# Single-residue replacements in a nanobody against an Rrf2 regulator

The target was an Rrf2 family transcriptional regulator from Candidatus Gottesmanbacteria.

Target sequence: MQPFMKISKREDFAIIFMSHLARQKSKEFLSLTKIAKSTGLSSFFLKHIALELKNKGLIESREGVIGGYRLKKSPGEISAAEILSAVSKEIVKTACYDGDCRLTSTKCICHSFWGRFNLKLASILNQVSLAEIAKI

Starting nanobody, numbered sequentially rather than by an antibody scheme: QVQLVESGGGLVQAEGSLRLSCLVSGDVFGAASMGWYRQAPGKQREFVARIFSGGSTVYADSVRGRFTISKDNSKKTLYLQMGSLQPEDTAVYYCRLFVWRDYWGQGTQVTVSS

Co-folded model of the target and the binder:
């Protein structure tokens, strides 16, 4: 049986990746190899996640032997919503939300419900900082 | 369409106080985390304060104890109460709102004279 809402490895790993960076004692760069070793995932997959996080301005990167990734903002100023939105374009996607309502040509009342539902989920995710997630 | 309008900036003498306001249009206020950022001439934009949708707050070390972030949900307004102002606080102050994407205000100038 499929869950009503499914969190993919993209979302899960974005949270894990950011949490590992937040727990670094200093502004040191954390190597992708170290993260891959601790998670058991391929460096290719983690590099894709890191690219999306970097594109949203949450992390920065450096090449070379002492290179890797680090937070661009303090853990306290980053929300769970910011992390998840970097790797997921939508919280909940439905046919009605895409404007593809099958019932009638009239405005569907389900659109209002899903819109409010997405705002409530965003509210919950905007209550939690990365510092809280990483227990620091 | 979400819009953020800052106000309350101006010229103030050192040790003075100002309150910045950010009026938010749209039905996103209660779901958002919000914050204040500032940019001094020739410097990068820097974090000042954030209030999460649940009401918890975090401050940059440079303003901790002098500035207070708050919000009024009924007025859909974010505030920054700035006390003990110093010339180093001179900057354009920006309101930021985040639900699932960023929204930024146009900024309001704060100038602290010695």
């Amino acid at each position: 049986m499929q869950p009503f809402m499914k969190i993919s490895k993209r979302e899960d790993f974005a949270i894990i990746f950011m949490s590992h960076l937040a727990r670094q004692k200093s502004k040191e760069f954390l190597s992708l190899t170290k993260i891959a070793k601790s998670t058991g995932l391929s460096s290719f997959f983690l590099k894709h996640i890191a690219l999306e996080l970097k594109n949203k301005g949450l992390i920065e990167s450096r090449e070379g032997v002492i290179g890797g990734y680090r937070l661009k903002k303090s853990p306290g100023e980053i929300s769970a919503a910011e992390i998840l939105s970097a790797v997921s374009k939508e919280i909940v996607k439905t046919a009605c939300y895409d404007g593809d309502c099958r019932l009638t040509s009239t405005k569907c009342i389900c659109h209002s419900f899903w819109g409010r539902f997405n705002l409530k989920l965003a509210s919950i995710l905007n209550q939690v900082s990365l510092a809280e997630i990483a227990k620091i | 369409q979400v819009q953020l309008v800052e106000s309350g900036g101006g010229l103030v003498q050192a040790e003075g106080s100002l309150r910045l306001s950010c009026l938010v249009s749209g039905d996103v206020f209660g779901a958002a985390s919000m914050g204040w950022y500032r940019q001094a001439p020739g410097k990068q934009r820097e974090f000042v304060a954030r209030i999460f949708s649940g009401g918890s707050t975090v401050y940059a070390d440079s303003v901790r104890g002098r500035f207070t972030i708050s919000k009024d949900n009924s007025k859909k307004t974010l505030y920054l109460q700035m006390g003990s102002l110093q010339p180093e606080d001179t900057a354009v102050y920006y309101c930021r709102l985040f639900v699932w994407r960023d929204y930024w205000g146009q900024g309001t100038q704060v100038t602290v004279s010695s």

All structures and binding outcomes here were predicted by computation, and none was measured.

## 1. A to P at position 32

With A to P at position 32, predicted binding appeared greatly diminished. The binder's A32, in CDR1, had only grazed target N126, and the candidate could not be placed reliably. Proline restricts the backbone and removes its amide hydrogen, so it may have distorted the loop.

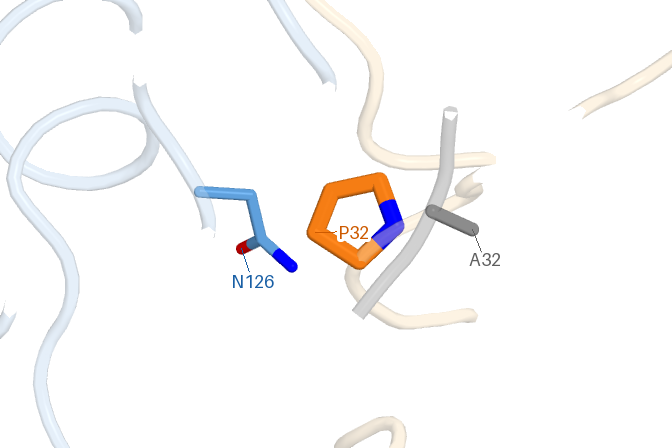
A to P at position 32, with the old side chain gray, the new one orange and target N126 blue. Throughout, dashed lines are the polar contacts of just the one model drawn; the text counts only contacts that most of the models share.

## 2. F to I at position 98

If F to I at position 98 was made, the nanobody was expected to bind far worse. In CDR3, F98 had rested against target A81 and E82, its backbone hydrogen-bonded to target N126. No trustworthy pose emerged, but branched isoleucine plausibly fitted this helix less well than a flat ring.

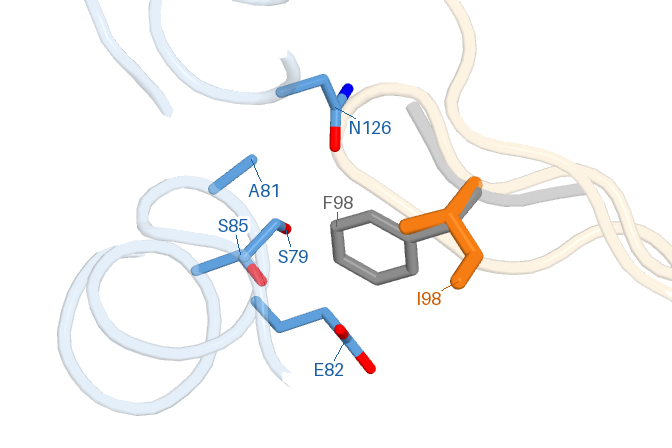
F to I at position 98, with target A81, E82 and N126.

## 3. F to L at position 98

The replacement F to L at position 98 was predicted to be affinity-reducing. The loss was milder than with isoleucine, though the binding geometry was again uncertain. Hydrophobicity alone apparently could not substitute for the ring against target A81 and E82.

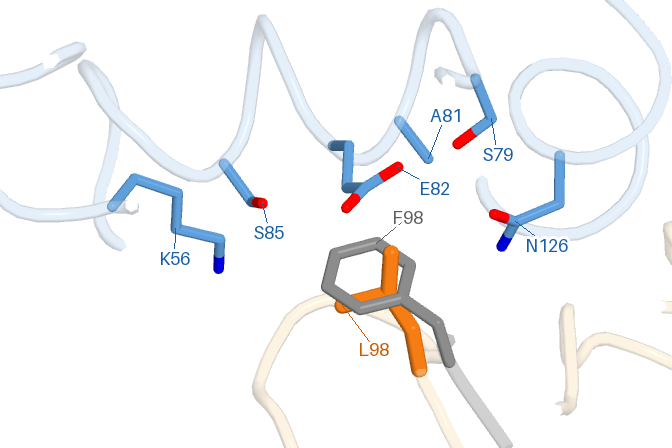
F to L at position 98, with target K56, A81, E82 and N126.

## 4. V to G at position 99

The computed effect of V to G at position 99 was strongly unfavorable for binding. The binder's V99 had hydrogen-bonded to target N126 through its backbone. Glycine could in principle do the same, yet no dependable complex was obtained, perhaps because its flexibility loosened CDR3.

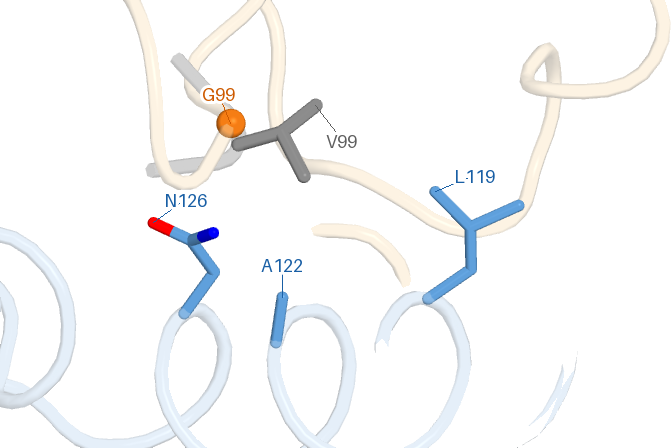
V to G at position 99, with target L119, A122 and N126.

## 5. S to N at position 56

Versus the incumbent, still the starting design, S to N at position 56 was predicted to bind better. In CDR2, S56 had made no consistent target contact, whereas the longer asparagine just reached target E132. A polar amide may suit that acidic neighbor, although so light a contact explained little. This candidate became the incumbent.

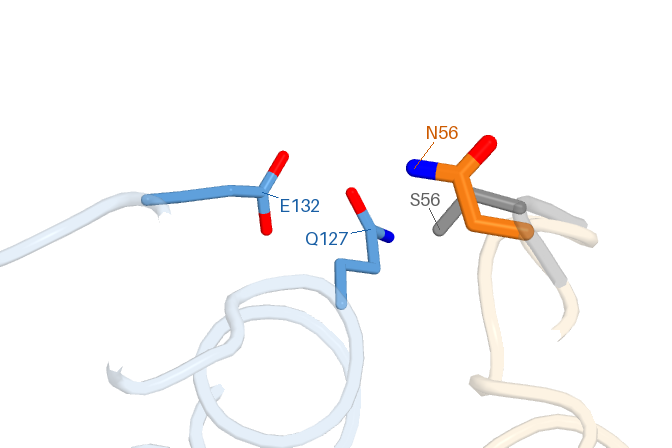
S to N at position 56, with target Q127 and E132.

## 6. V to G at position 99

In silico, V to G at position 99, now made alongside the binder's N56, sharply lowered affinity. Valine's backbone had still bonded to target N126, and the glycine version again lacked a credible pose. The CDR2 replacement apparently did nothing to make CDR3 more tolerant.

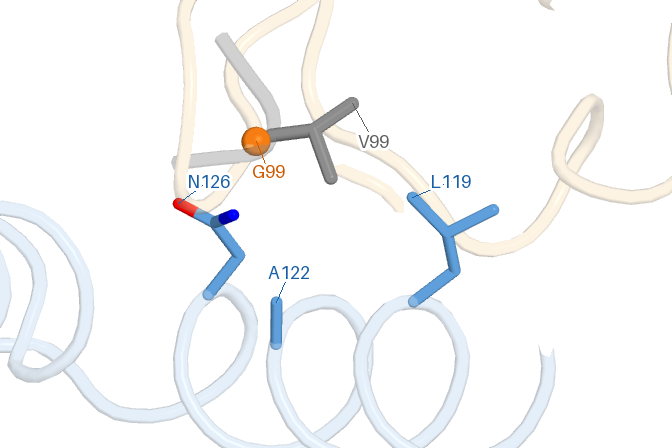
V to G at position 99, with target L119, A122 and N126.

## 7. F to T at position 52

In the presence of F to T at position 52, modelled binding appeared much weaker. The ring of F52, in CDR2, had spanned two target segments, I78–S79 and N126–S129. Threonine's contacts could not be established, but it was probably too small to bridge them.

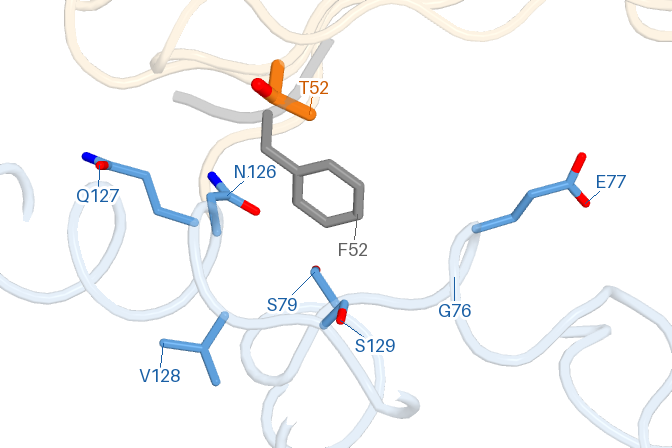
F to T at position 52, with target S79 and N126 through S129.

## 8. V to S at position 58

Once V to S at position 58 was made, the nanobody was predicted to bind far worse. Its V58 had lain against target G76, while serine only brushed target E77. The binder's F52 also lost target Q127 and S129, and its R50 lost a hydrogen bond to target S79 and came near the target's positive K73. Valine's nonpolar bulk may have kept CDR2 seated.

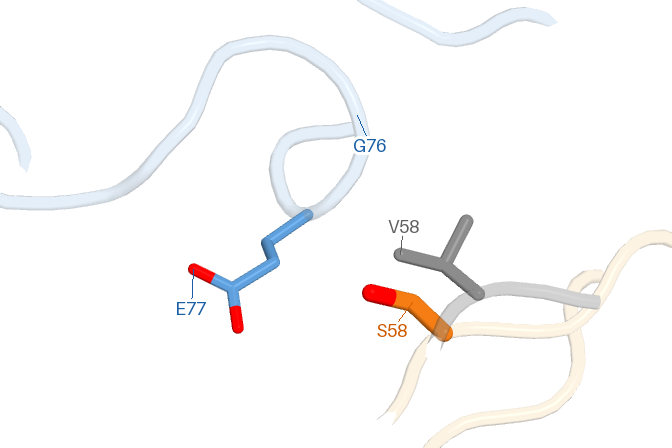
V to S at position 58, with target G76 and E77.

## 9. S to H at position 33

The prediction for S to H at position 33 was strongly affinity-reducing. The binder's S33 had sat against target N126; histidine hydrogen-bonded to that residue and reached target E82. However, binder R50, S53 and V58 lost contacts with target S79, Q127 and G76, respectively. The bulky ring seemingly gained its contacts by displacing CDR2.

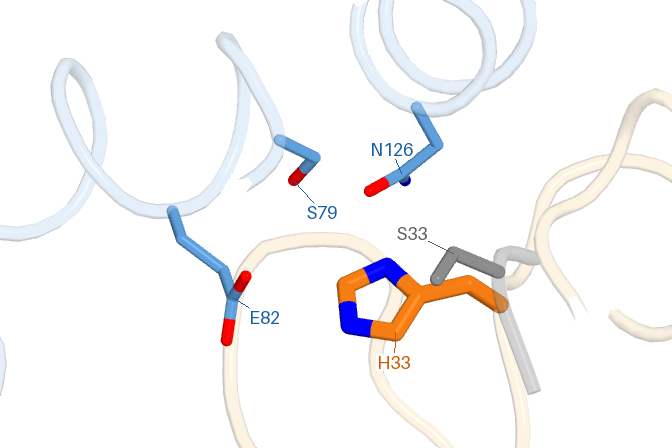
S to H at position 33, with target S79, E82 and N126.

## 10. S to V at position 33

For S to V at position 33, the computed effect on binding was roughly neutral. Valine met target N126 as serine had, while the binder's R50 traded its bond to target S79 for packing against target E77. Compactness seemed to matter more here than polarity. The incumbent kept serine.

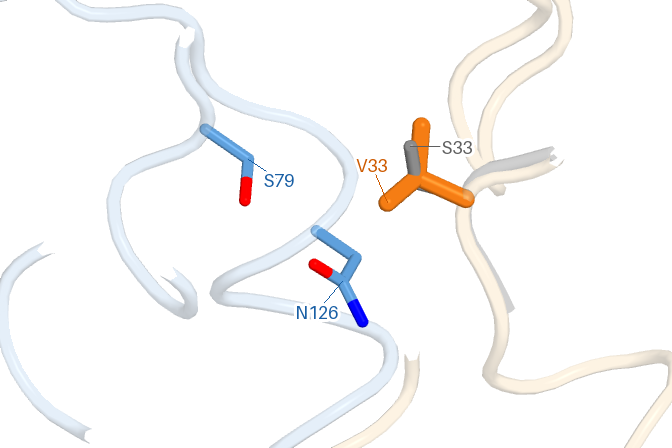
S to V at position 33, with target S79 and N126.

## 11. F to M at position 98

Compared with the incumbent, F to M at position 98 was expected to bind far worse. Methionine is hydrophobic but flexible, and may have lacked the rigid face that phenylalanine offered target A81 and E82. Its placement was too uncertain to confirm this.

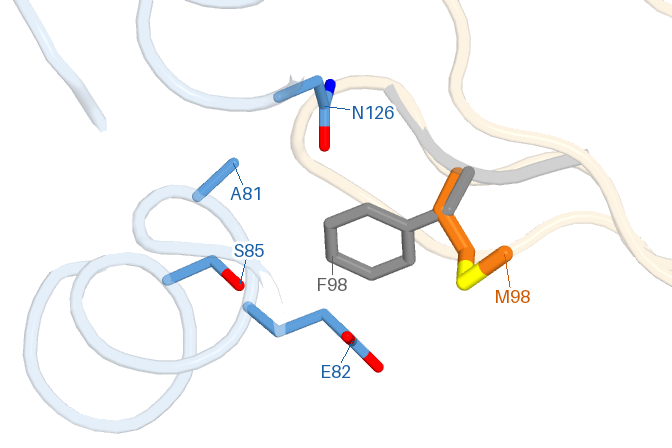
F to M at position 98, with target A81, E82, S85 and N126.

## 12. F to W at position 52

By computation, F to W at position 52 lowered affinity substantially. The candidate had no convincing arrangement on the target. Tryptophan preserved aromatic character, so its larger ring system may have overfilled the space phenylalanine occupied between target S79 and N126.

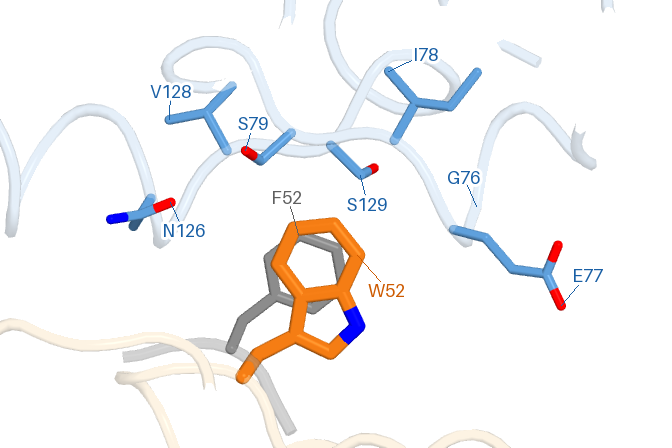
F to W at position 52, with target I78, S79, N126, V128 and S129.

## 13. A to L at position 31

With A to L at position 31, predicted binding appeared diminished. Leucine kept alanine's packing against target L119 and S123, but its backbone hydrogen bond moved from target N126 to S123. The binder's S53 also lost its bonds and packing with N126. The extra bulk probably shifted the loops, and new CDR3 contacts did not compensate.

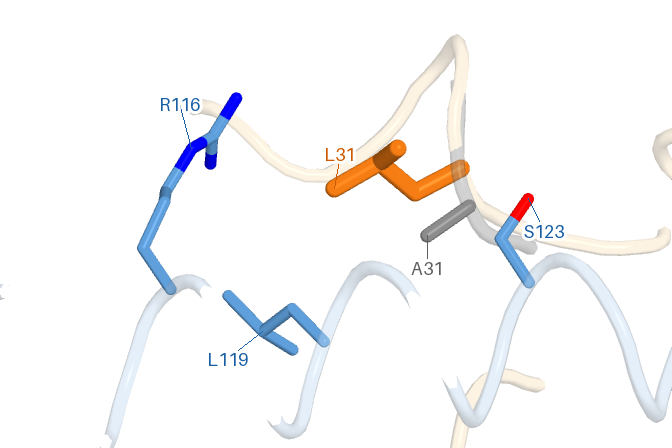
A to L at position 31, with target R116, L119 and S123.

## 14. R to N at position 96

If R to N at position 96 was made, the nanobody was expected to bind better. In CDR3, R96 had formed a salt bridge with target E82 but also lain near the target's positive K73. Asparagine made no persistent target contact, and the binder's F98 gained packing against target K56.

Relief of charge repulsion may have outweighed the costs, which included the binder's R50 losing its bonds to target E77, S79 and E82. This candidate, carrying N56 and N96, became the incumbent.

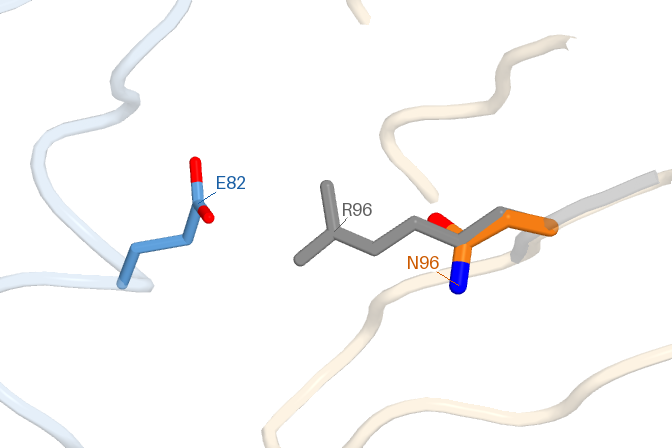
R to N at position 96, with target E82.

## 15. F to D at position 52

The replacement F to D at position 52 was computed to be severely affinity-reducing. Phenylalanine had covered target E77–S79 and N126–S129, whereas the aspartate candidate could not be positioned with confidence. A short, charged side chain would likely forfeit that packing and might be repelled by target E77.

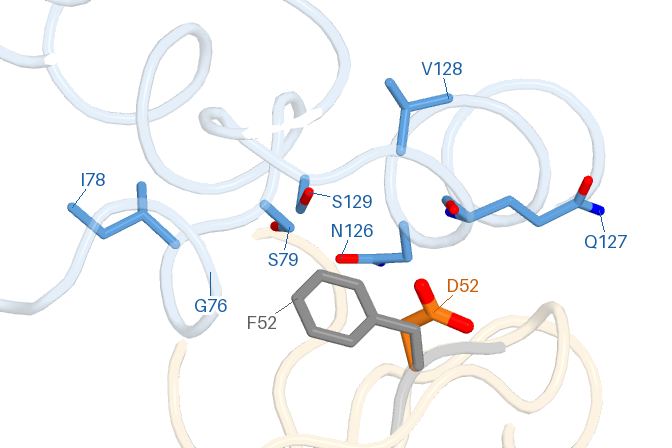
F to D at position 52, laid onto the earlier design's pose, with target I78, S79 and N126 through S129.

## 16. A to G at position 31

The modelled effect of A to G at position 31 was highly unfavorable for binding. Alanine had nestled against target L119 and S123, with a backbone bond to target N126; glycine merely skimmed target A122, S123 and N126. The binder's F52 lost part of its packing, although its D102 gained a salt bridge with target K56. Together with the leucine result, this suggested that a methyl group was about the size this helix accommodated.

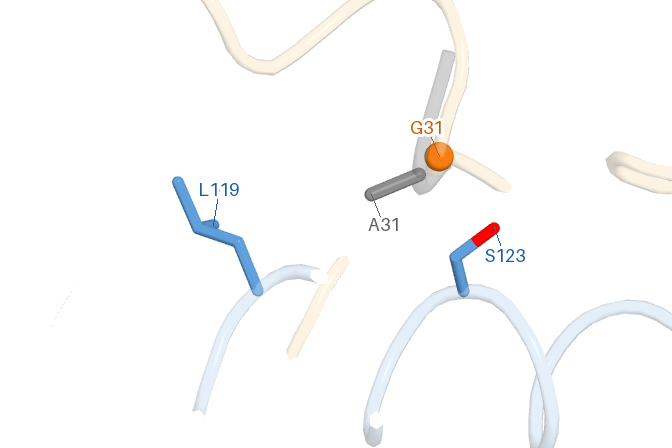
A to G at position 31, with target L119 and S123.

## 17. F to N at position 98

Against the incumbent, F to N at position 98 was predicted to bind much worse. Asparagine kept the backbone bond to target N126 but lost the ring's packing against target K56, A81 and E82. The binder's V99 also lost its bond to N126, and its F52 and S53 lost contacts with target Q127. The ring therefore seemed to brace the wider interface.

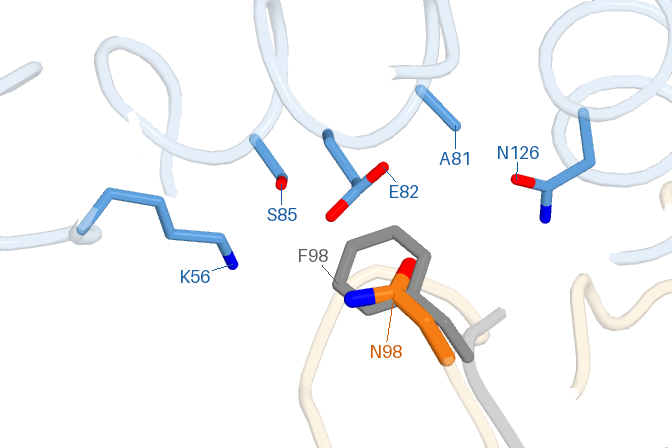
F to N at position 98, with target K56, A81, E82 and N126.

## 18. R to K at position 50

In silico, R to K at position 50 raised affinity. In the incumbent's CDR2, R50 had made only glancing contact with target E77. Lysine hydrogen-bonded to that residue's backbone and formed a salt bridge with target E82, while the binder's S33 gained a hydrogen bond to target N126. Its smaller charged group may have fitted better, recovering interactions lost when position 96 changed. This candidate became the incumbent.

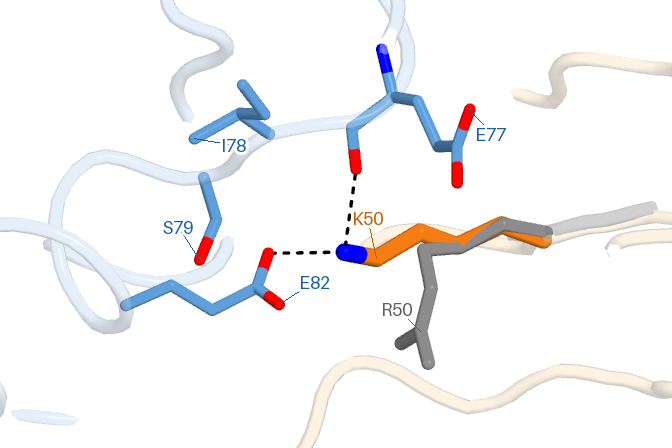
R to K at position 50, with target E77, I78, S79 and E82.

## The resulting design and what the target wanted

The best design combined S to N at position 56, R to N at position 96 and R to K at position 50. It was predicted to bind far better than the start, with moderate confidence in the modelled interface.

Final sequence: QVQLVESGGGLVQAEGSLRLSCLVSGDVFGAASMGWYRQAPGKQREFVAKIFSGGNTVYADSVRGRFTISKDNSKKTLYLQMGSLQPEDTAVYYCNLFVWRDYWGQGTQVTVSS

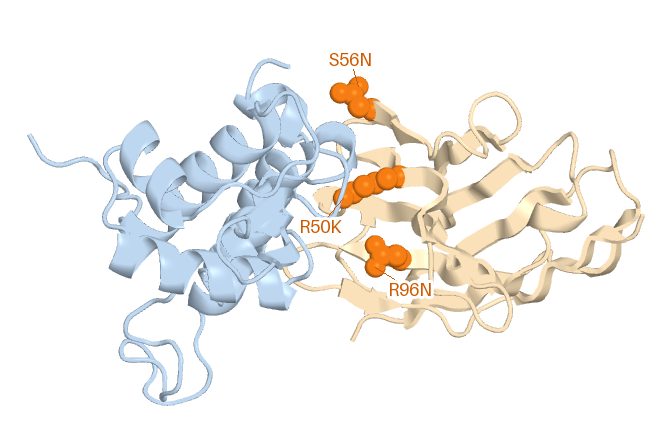
The final complex, with the target pale blue, the binder pale orange and side chains differing from the start as orange spheres.

The predictions favored a binder that surrounded target N126 with hydrogen bonds from all three CDRs, through A31, S33, S53, F98 and V99. They preferred phenylalanine at binder positions 52 and 98 over every alternative tried, along with alanine at 31, a compact serine or valine at 33, and valine at 58. The binder's W100 covered a largely hydrophobic target patch including L84, I91 and L125, and its F47 met target E77, though neither was varied.

Among polar positions, the predictions favored asparagine at 56, neutral asparagine at 96 and, in that setting, lysine at 50 to pair with target E82. They argued against proline at 32, glycine at 31 or 99, bulk at 31 or 33, serine at 58 and, more tentatively, positive charge near target K73.